# Mutating a helical minibinder against an archaeal RNA polymerase

The starting design is a 66-residue minibinder with three helices. It lays the first and third against its target, a protein chain from an archaeal DNA-directed RNA polymerase, while the second makes no steady contact.

Target sequence: MNGGKKMYTLEVREDTIRIPAEYIREGQSLSQHVDRLAHQAFEGKFDDDDNFVIVTYDHEMIGRGRIIHGDGAIYQNVRFKAVLFRLDSNEIVDGAVSEVLEFGAFVQIGPLEGLLHKSQILEEPVQINQNEGKITGSRSGSQLSIADPLRSRVVTLSLNTHDPRSSKIGLTCKQPGLGAHEWLVNGGE

Starting binder: MSLEFLISFVEFLASLLDNPELKKRYEELAKVYKNADSFTRKEKRKVFKQIDEFLDEFYEEEDKKQ

Modelled complex:
Amino acid sequence: MNGGKKMYTLEVREDTIRIPAEYIREGQSLSQHVDRLAHQAFEGKFDDDDNFVIVTYDHEMIGRGRIIHGDGAIYQNVRFKAVLFRLDSNEIVDGAVSEVLEFGAFVQIGPLEGLLHKSQILEEPVQINQNEGKITGSRSGSQLSIADPLRSRVVTLSLNTHDPRSSKIGLTCKQPGLGAHEWLVNGGE
Amino acid sequence: MSLEFLISFVEFLASLLDNPELKKRYEELAKVYKNADSFTRKEKRKVFKQIDEFLDEFYEEEDKKQ
């Protein structure tokens, strides 16, 4: 049991969206744009606490909008719900193989991808068939293929707040209880 | 997965190395490749080989810490 650690959380937040002046000049109401502008402003980004904002919803305008001198836009406070994703070093995470390369695999973990190097897959050398998207343990014959679910541990982590998809995540399966789900069901290695 | 991403991944992992000569070598190599505008097919093959060599060396060093 992973006591007190949650990869996904739901929070109620308040923040500000910018409503461009051209939307006002087009005769449109502020409420017509709130959802779209909130999605653009908040989704797909890391917040100040290294939480990734997956989706926002239930947006409500709070109070009156404010005009900032020289900007020509309305700044509107909104309250909303956010689904957050958080990844920390040394966590056990579930994911799926997204790509097989000569030196290992990439694994999709929530909104991010991590590198699983060929030396970190099994306690034995592996054979990689990039064309077939398959990795096979040389001694055991255990297989890992594209789309296979697996459990791994985060061993290196560098989040990129400016471009979350450029975050660098290093993974390992070289511990008891890690690896492809098929290996764990069939007696584990 | 782009070659530019992999080069940046190498730079990150190299910064974690304890061996200063190996760290400096791979950080400098990654910086050179990050500044390139494009790669020919031959150049891409060379860079992939260097990435493979680096990852082997990096994980050998990490496994020694067990």

Here, residues numbered up to 66 are the binder's, and those from 99 upward are the target's. Helix 1 sets Phe5, Leu6, Phe9 and Phe12 on a surface made largely of strands, including Phe106, Leu115, Thr156 and Lys168. Helix 3 covers the target's Phe103 and His117, and forms salt bridges to Lys118 and Lys174.

Every structure and every effect on binding below is a computed prediction, not a measurement. Each mutant is built on, and compared with, the best design so far, called the template.

## K49H + D52S

Both positions are in helix 3, where Lys49 has no steady partner and Asp52 forms a salt bridge with Lys118. The mutant shows improved predicted binding and becomes the template.

His49 brushes Glu102, and Ser52 settles against Phe103. A small, neutral residue may suit the edge of that ring better than a carboxylate, though either mutation could be responsible.

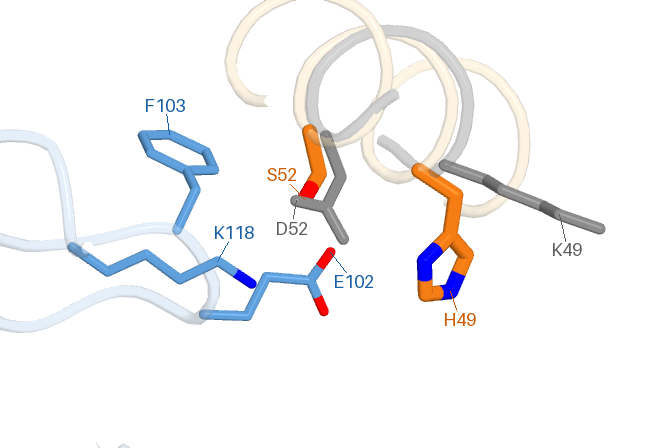
D52S and K49H near the target's Glu102, Phe103 and Lys118, with old side chains gray, new ones orange and target residues blue. Only one of the repeated predictions is pictured each time, with dashes for its possible hydrogen bonds; the text goes by what most predictions agree on, which may be fewer bonds.

## F9D + F48H + D63N

Phe9 in helix 1 rests on Leu115, Lys168 and Ile169. In helix 3, Phe48 lies against Glu102 and Phe103, and Asp63 pairs with Lys174. This mutant is expected to bind far less tightly than the template.

No reliable binding pose emerges. Burying a charge among the nonpolar neighbors of position 9 is a plausible cause.

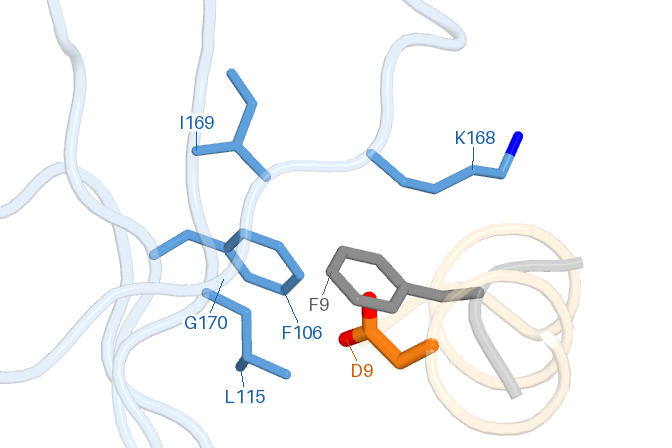
F9D laid onto the earlier design's pose, with the target's Phe106, Leu115, Lys168, Ile169 and Gly170.

## M1L + L55K + Y59H + D63E

Met1 touches Phe106 and Glu113, with a backbone hydrogen bond to Glu99. Along helix 3, Leu55 contacts Phe103, Leu115 and His117, Tyr59 leans on His117 and Gln120, and Asp63 pairs with Lys174. With these mutations, the binder likely ranks far below the template.

The model cannot place it with confidence. Lys55 is a natural suspect, since it brings a charge to a hydrophobic contact.

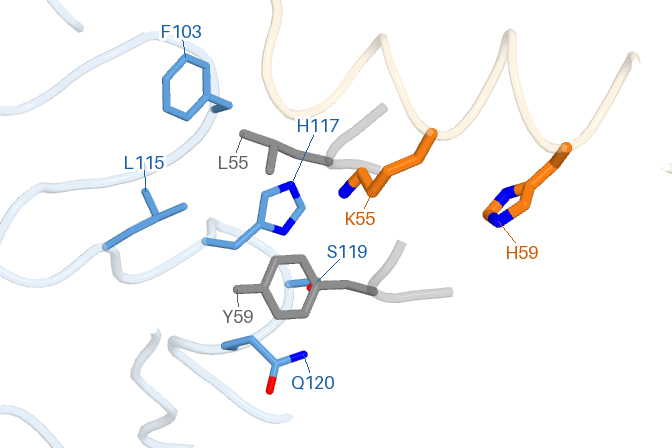
L55K and Y59H laid onto the earlier design's pose, with the target's Phe103, Leu115, His117, Ser119 and Gln120.

## M1P + L17I + F48L

Met1 lies by Glu99, Phe106 and Glu113, Leu17 is a loop residue with no steady target contact, and Phe48 touches Glu102 and Phe103. Predicted binding improves, and all three mutations join the template.

Pro1 keeps the Phe106 contact, Ile17 stays off the target, and Leu48 only grazes its two neighbors. These lighter contacts do not explain the gain.

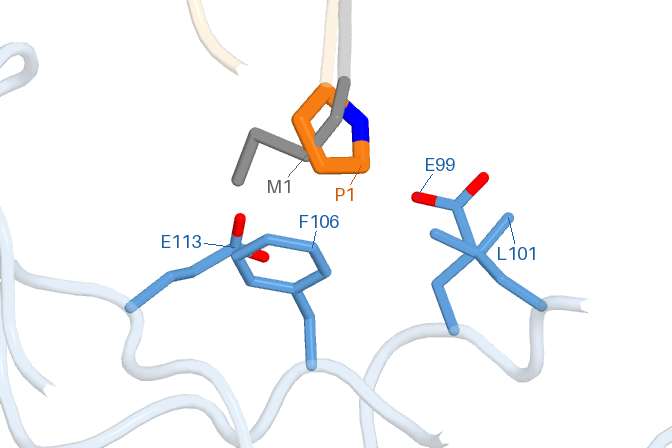
M1P beside the target's Glu99, Leu101, Phe106 and Glu113.

## L13Y + L55F + D56E

Leu13 in helix 1 skims Thr156, Leu55 sits on Phe103, Leu115 and His117, and Asp56 has a hydrogen bond to His117 and a salt bridge to Lys118. The mutant is expected to bind less tightly than the template.

Tyr13 gains a hydrogen bond to Thr156 and Phe55 keeps the same partners, but Glu56 holds only the salt bridge. Elsewhere, Pro1 reaches Glu99 and Phe9 reaches Phe106, while Leu16 leaves Thr156 and Asp63 loses Lys174. The larger side chains may shift how the helices sit.

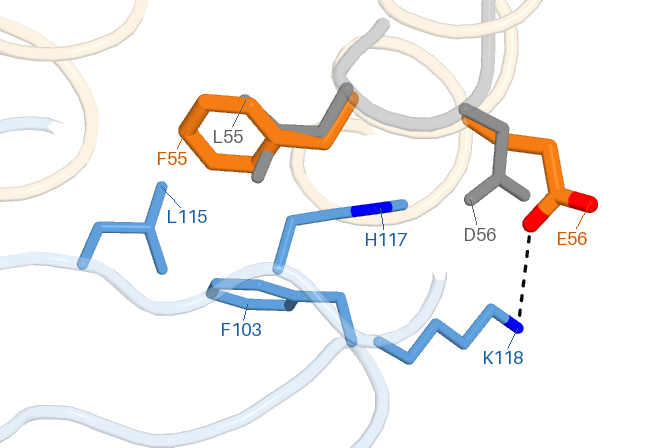
L55F and D56E with the target's Phe103, Leu115, His117 and Lys118.

## K23Q + V32K + I51V

Lys23 and Val32 lie in helix 2, off the interface, while Ile51 in helix 3 rests on Phe103. This binder likely ranks alongside the template, which is kept.

The helix 2 positions remain unengaged. Val51 touches Phe103 only lightly, and Leu48 now rests on Glu102. Position 51 seems to tolerate a slightly smaller hydrophobic residue.

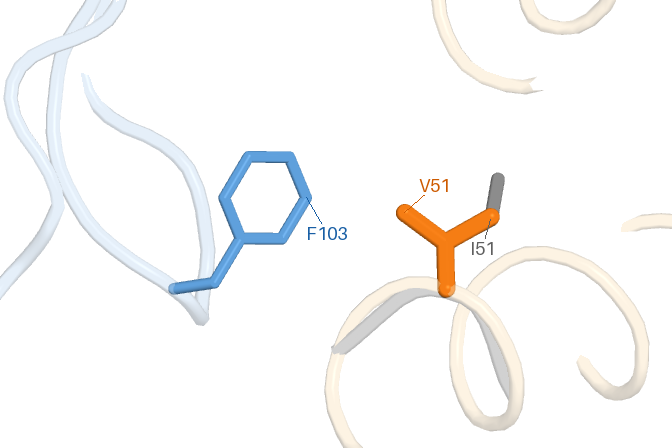
I51V next to the target's Phe103.

## L6S + I51Y

Leu6 in helix 1 contacts Phe103 and Phe106, and Ile51 meets Phe103 from helix 3. The mutant shows greatly reduced predicted binding.

It has no dependable pose. Serine probably leaves the target's two rings poorly covered, and tyrosine may be too bulky for position 51.

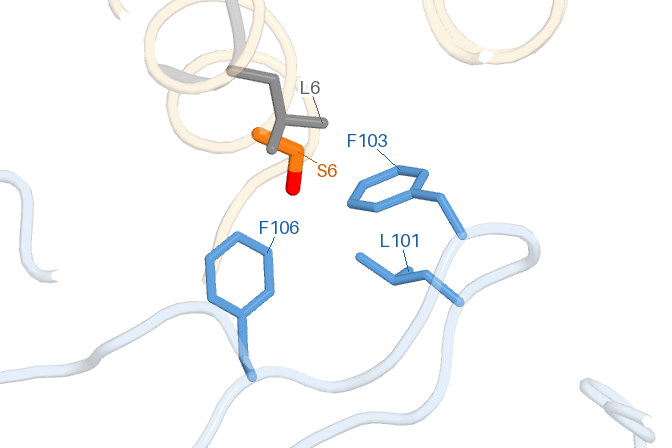
L6S with the target's Leu101, Phe103 and Phe106.

## F12L + L48V + D56P

Phe12 in helix 1 spans Thr156, Ser158 and Lys168, Leu48 grazes Glu102 and Phe103, and Asp56 holds His117 and Lys118. This mutant is predicted to bind far less tightly than the template.

The model finds no convincing arrangement. Proline cannot make the polar contacts of Asp56 and tends to break helices, and losing the ring at position 12 may add to the cost.

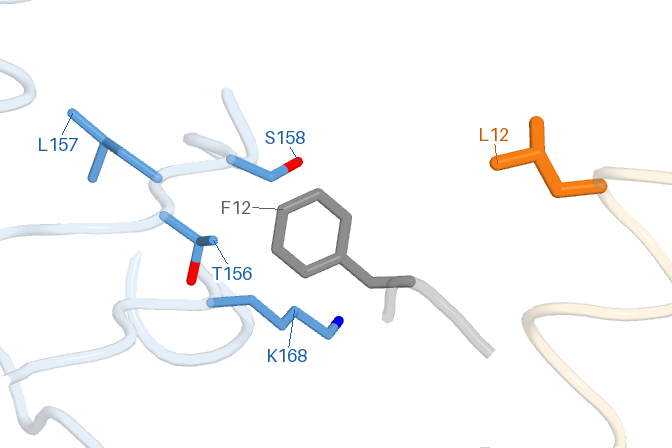
F12L laid onto the earlier design's pose, with the target's Thr156, Leu157, Ser158 and Lys168.

## F5E + F9L + K23Q

Phe5 lies against Phe106, Ser166 and Lys168, and Phe9, a turn later, against Leu115, Lys168 and Ile169. Lys23 is away from the target. With these mutations, the binder likely ranks far below the template.

Glu5 finds no steady partner, even with Lys168 nearby, and Leu9 no longer reaches Ile169. Leu16, Ile51 and Leu55 also lose contacts. Gln23 already appeared in a neutral mutant, so the missing rings are the likelier cause.

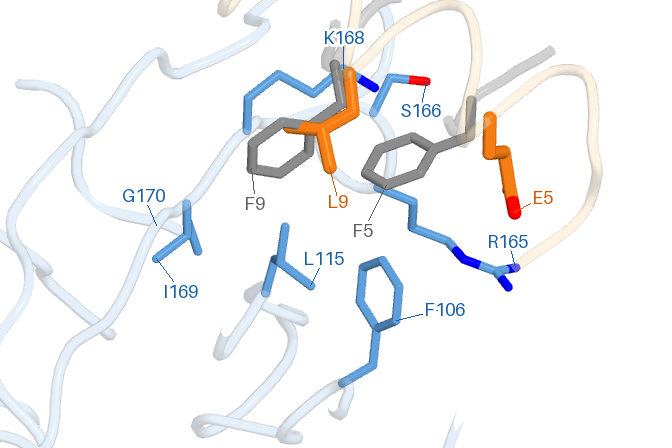
F9L and F5E with the target's Phe106, Leu115, Arg165, Ser166, Lys168, Ile169 and Gly170.

## L6I + Y33F + N35D + E62W

Leu6 touches Phe103 and Phe106. Tyr33 and Asn35 in helix 2, and Glu62 in helix 3, have no steady target contact. Predicted binding improves, making this mutant the new template.

Ile6 keeps both aromatic partners, Trp62 reaches Thr156, and Phe33 and Asp35 stay off the interface. Pro1 picks up Glu99, Phe9 adds Phe106 and His49 hydrogen-bonds to Glu102, although Leu55 loses Leu115. The large tryptophan ring may help by extending the interface, but its share cannot be separated from the rest.

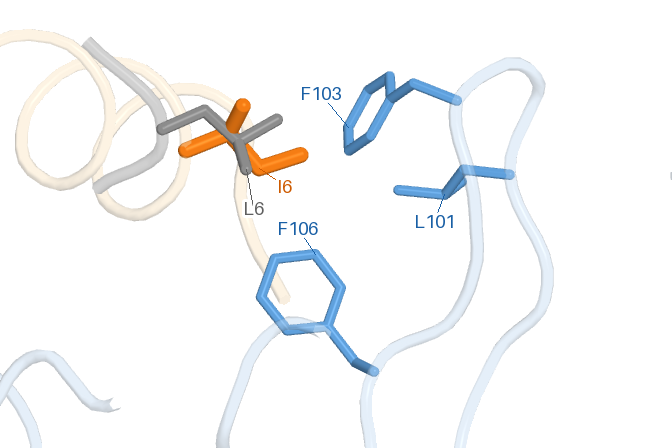
L6I with the target's Leu101, Phe103 and Phe106.

## F5W + Y59S

Phe5 contacts Phe106, Ser166 and Lys168, while Tyr59 covers His117 and Gln120. The mutant is expected to bind much less tightly than the template.

Trp5 keeps Phe106 and Lys168 and hydrogen-bonds to the backbone of Arg165, while Ser59 hydrogen-bonds to Ser119. However, the packing at position 59 is gone, and Phe9 loses Phe106. The new polar contacts apparently cannot make up for that.

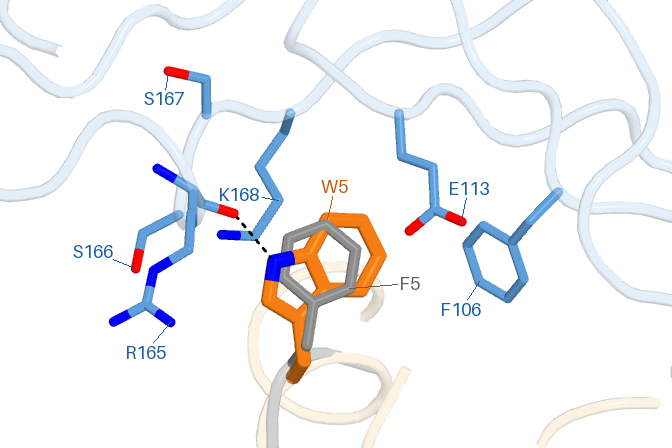
F5W with the target's Phe106, Glu113, Arg165, Ser166, Ser167 and Lys168.

## F12L + L55T

Phe12 rests on Thr156, Ser158 and Lys168, and Leu55 on Phe103 and His117. With this pair, the binder likely ranks far below the template.

Leu12 falls short of Thr156, and Leu16 loses that contact too. Thr55 hydrogen-bonds to His117 but gives up Phe103. Both helices shed nonpolar contact, which probably explains the drop.

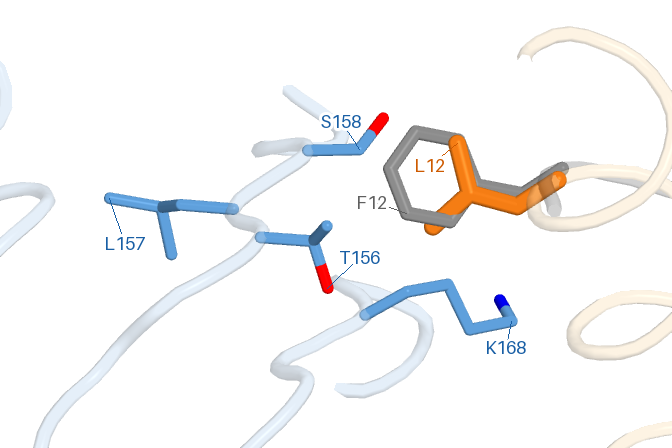
F12L with the target's Thr156, Leu157, Ser158 and Lys168.

## P1F + F12Y + L48D

Pro1 touches Glu99 and Phe106, Phe12 spans Thr156, Ser158 and Lys168, and Leu48 skims Glu102 and Phe103. The mutant shows sharply reduced predicted binding.

Phe1 retains only Phe106, while Tyr12 keeps its partners and adds a hydrogen bond to the backbone of Leu157. Phe9 loses Phe106, and His49 loses Glu102. Asp48 puts a negative charge beside Glu102, so repulsion may contribute.

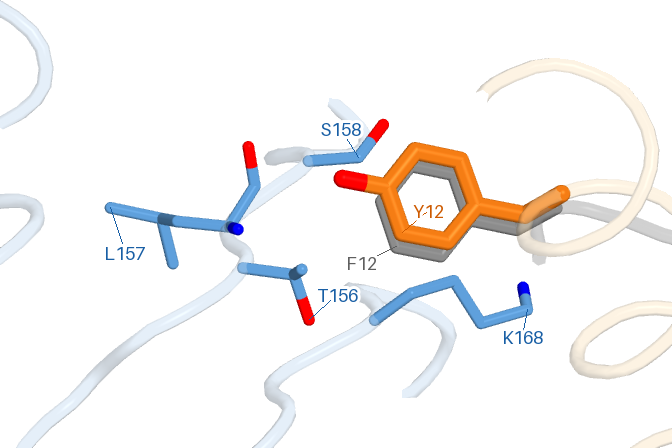
F12Y with the target's Thr156, Leu157, Ser158 and Lys168.

## L48F + D63N

Leu48 lightly touches Glu102 and Phe103. Asp63 has a hydrogen bond to Gln120 and a salt bridge to Lys174. This mutant is predicted to bind less tightly than the template.

The restored Phe48 makes no closer contact than leucine, and His49 packs less against Glu102. Asn63 keeps the hydrogen bond but, being neutral, loses the salt bridge, a plausible source of the decline.

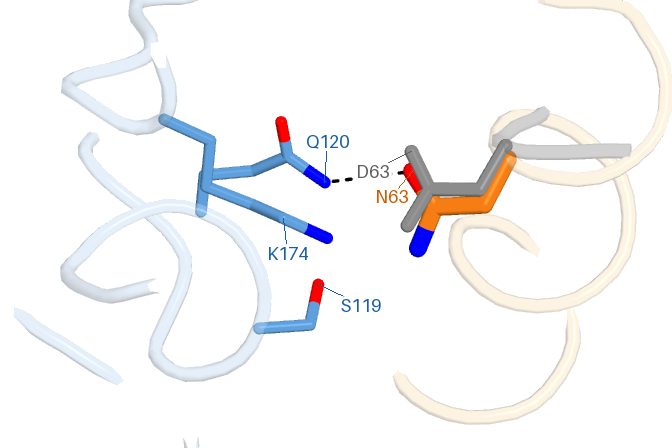
D63N with the target's Ser119, Gln120 and Lys174.

## F5G + Y59W

Phe5 sits among Phe106, Ser166 and Lys168, and Tyr59 lies on His117 and Gln120. With these mutations, the binder likely ranks below the template.

Gly5 only brushes Lys168, and contacts from Phe9, His49 and Ile51 fall away. Trp59 keeps both partners and, along with Trp62, reaches Val155. That extra packing may partly offset the missing phenylalanine.

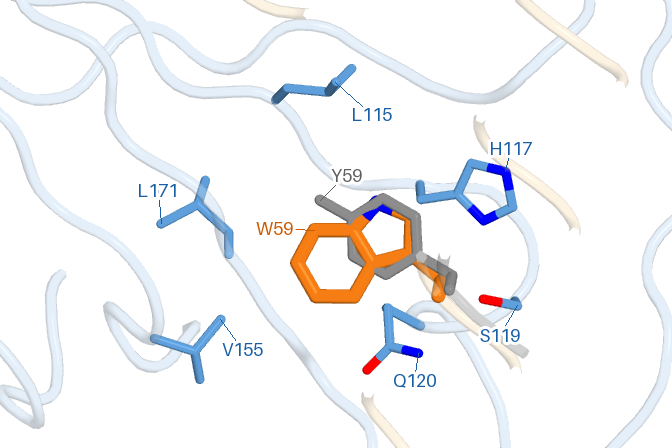
Y59W with the target's Leu115, His117, Ser119, Gln120, Val155 and Leu171.

## L13M + D63N

Leu13 grazes Leu115 and Thr156, while Asp63 engages Gln120 and Lys174. The mutant shows reduced predicted binding.

Met13 has no steady contact, and Asn63 again keeps Gln120 but loses Lys174. The repeat suggests that the charge at position 63 matters, although D63N is never tested alone.

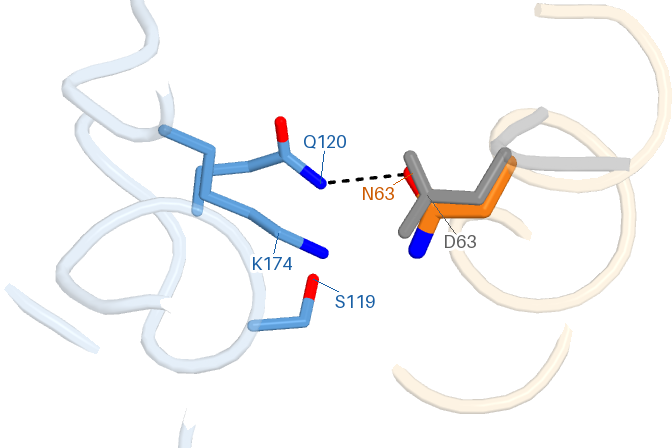
D63N near the target's Ser119, Gln120 and Lys174.

## F5R + I51K

Phe5 contacts Phe106, Ser166 and Lys168, and Ile51 rests on Phe103. This mutant is expected to bind far less tightly than the template.

No trustworthy pose results. Both mutations put charges against the target's aromatic rings, and Arg5 may also be repelled by Lys168.

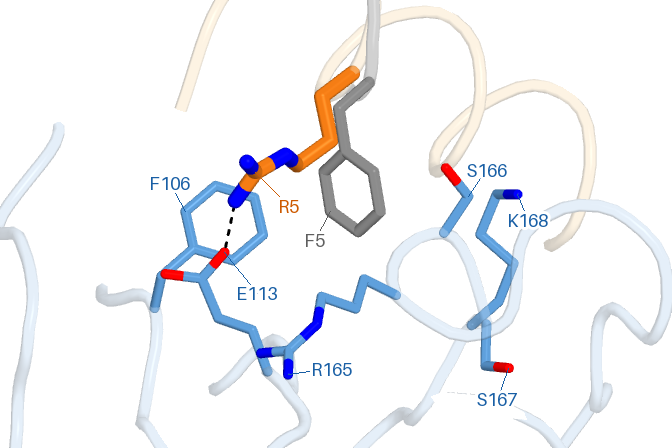
F5R with the target's Phe106, Glu113, Arg165, Ser166, Ser167 and Lys168.

## The best design

The best design carries M1P + L6I + L17I + Y33F + N35D + F48L + K49H + D52S + E62W. It is predicted to bind far better than the starting design, with a confidently modelled interface.

Final binder: PSLEFIISFVEFLASLIDNPELKKRYEELAKVFKDADSFTRKEKRKVLHQISEFLDEFYEEWDKKQ

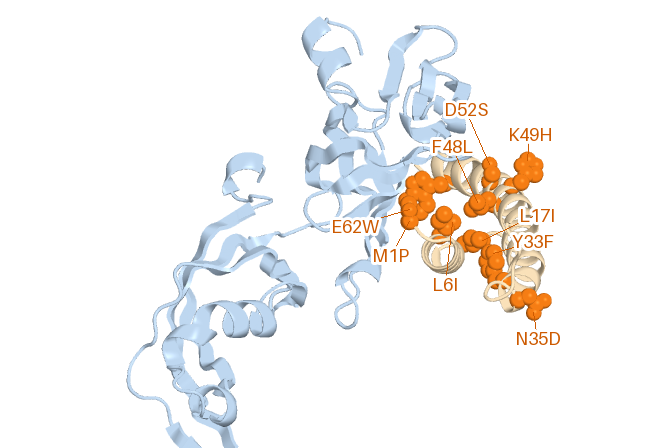
The final complex, with the target pale blue, the binder pale orange and side chains that differ from the start as orange spheres.

## What this target wants

Because mutations come in groups, the preferences at single positions are inferences. On helix 1, the predictions favor phenylalanines at positions 5, 9 and 12, covering the target's Phe106, Leu115, Thr156 and Lys168. Every mutant that replaces one of them ranks lower. Position 6 suits a branched hydrophobic residue against Phe103 and Phe106.

On helix 3, they favor isoleucine or valine at 51 and leucine at 55 against Phe103, with a small, neutral serine at 52. Aromatic residues suit position 59, over His117 and Gln120, and position 62, by Thr156. Polar contacts complete the interface: His49 with Glu102, Asp56 with His117 and Lys118, and Asp63 with Gln120 and Lys174.

The predictions argue against charges at binder positions 5, 9, 51 and 55, an acid beside the target's Glu102, proline within helix 3, and trading nonpolar packing for a new hydrogen bond.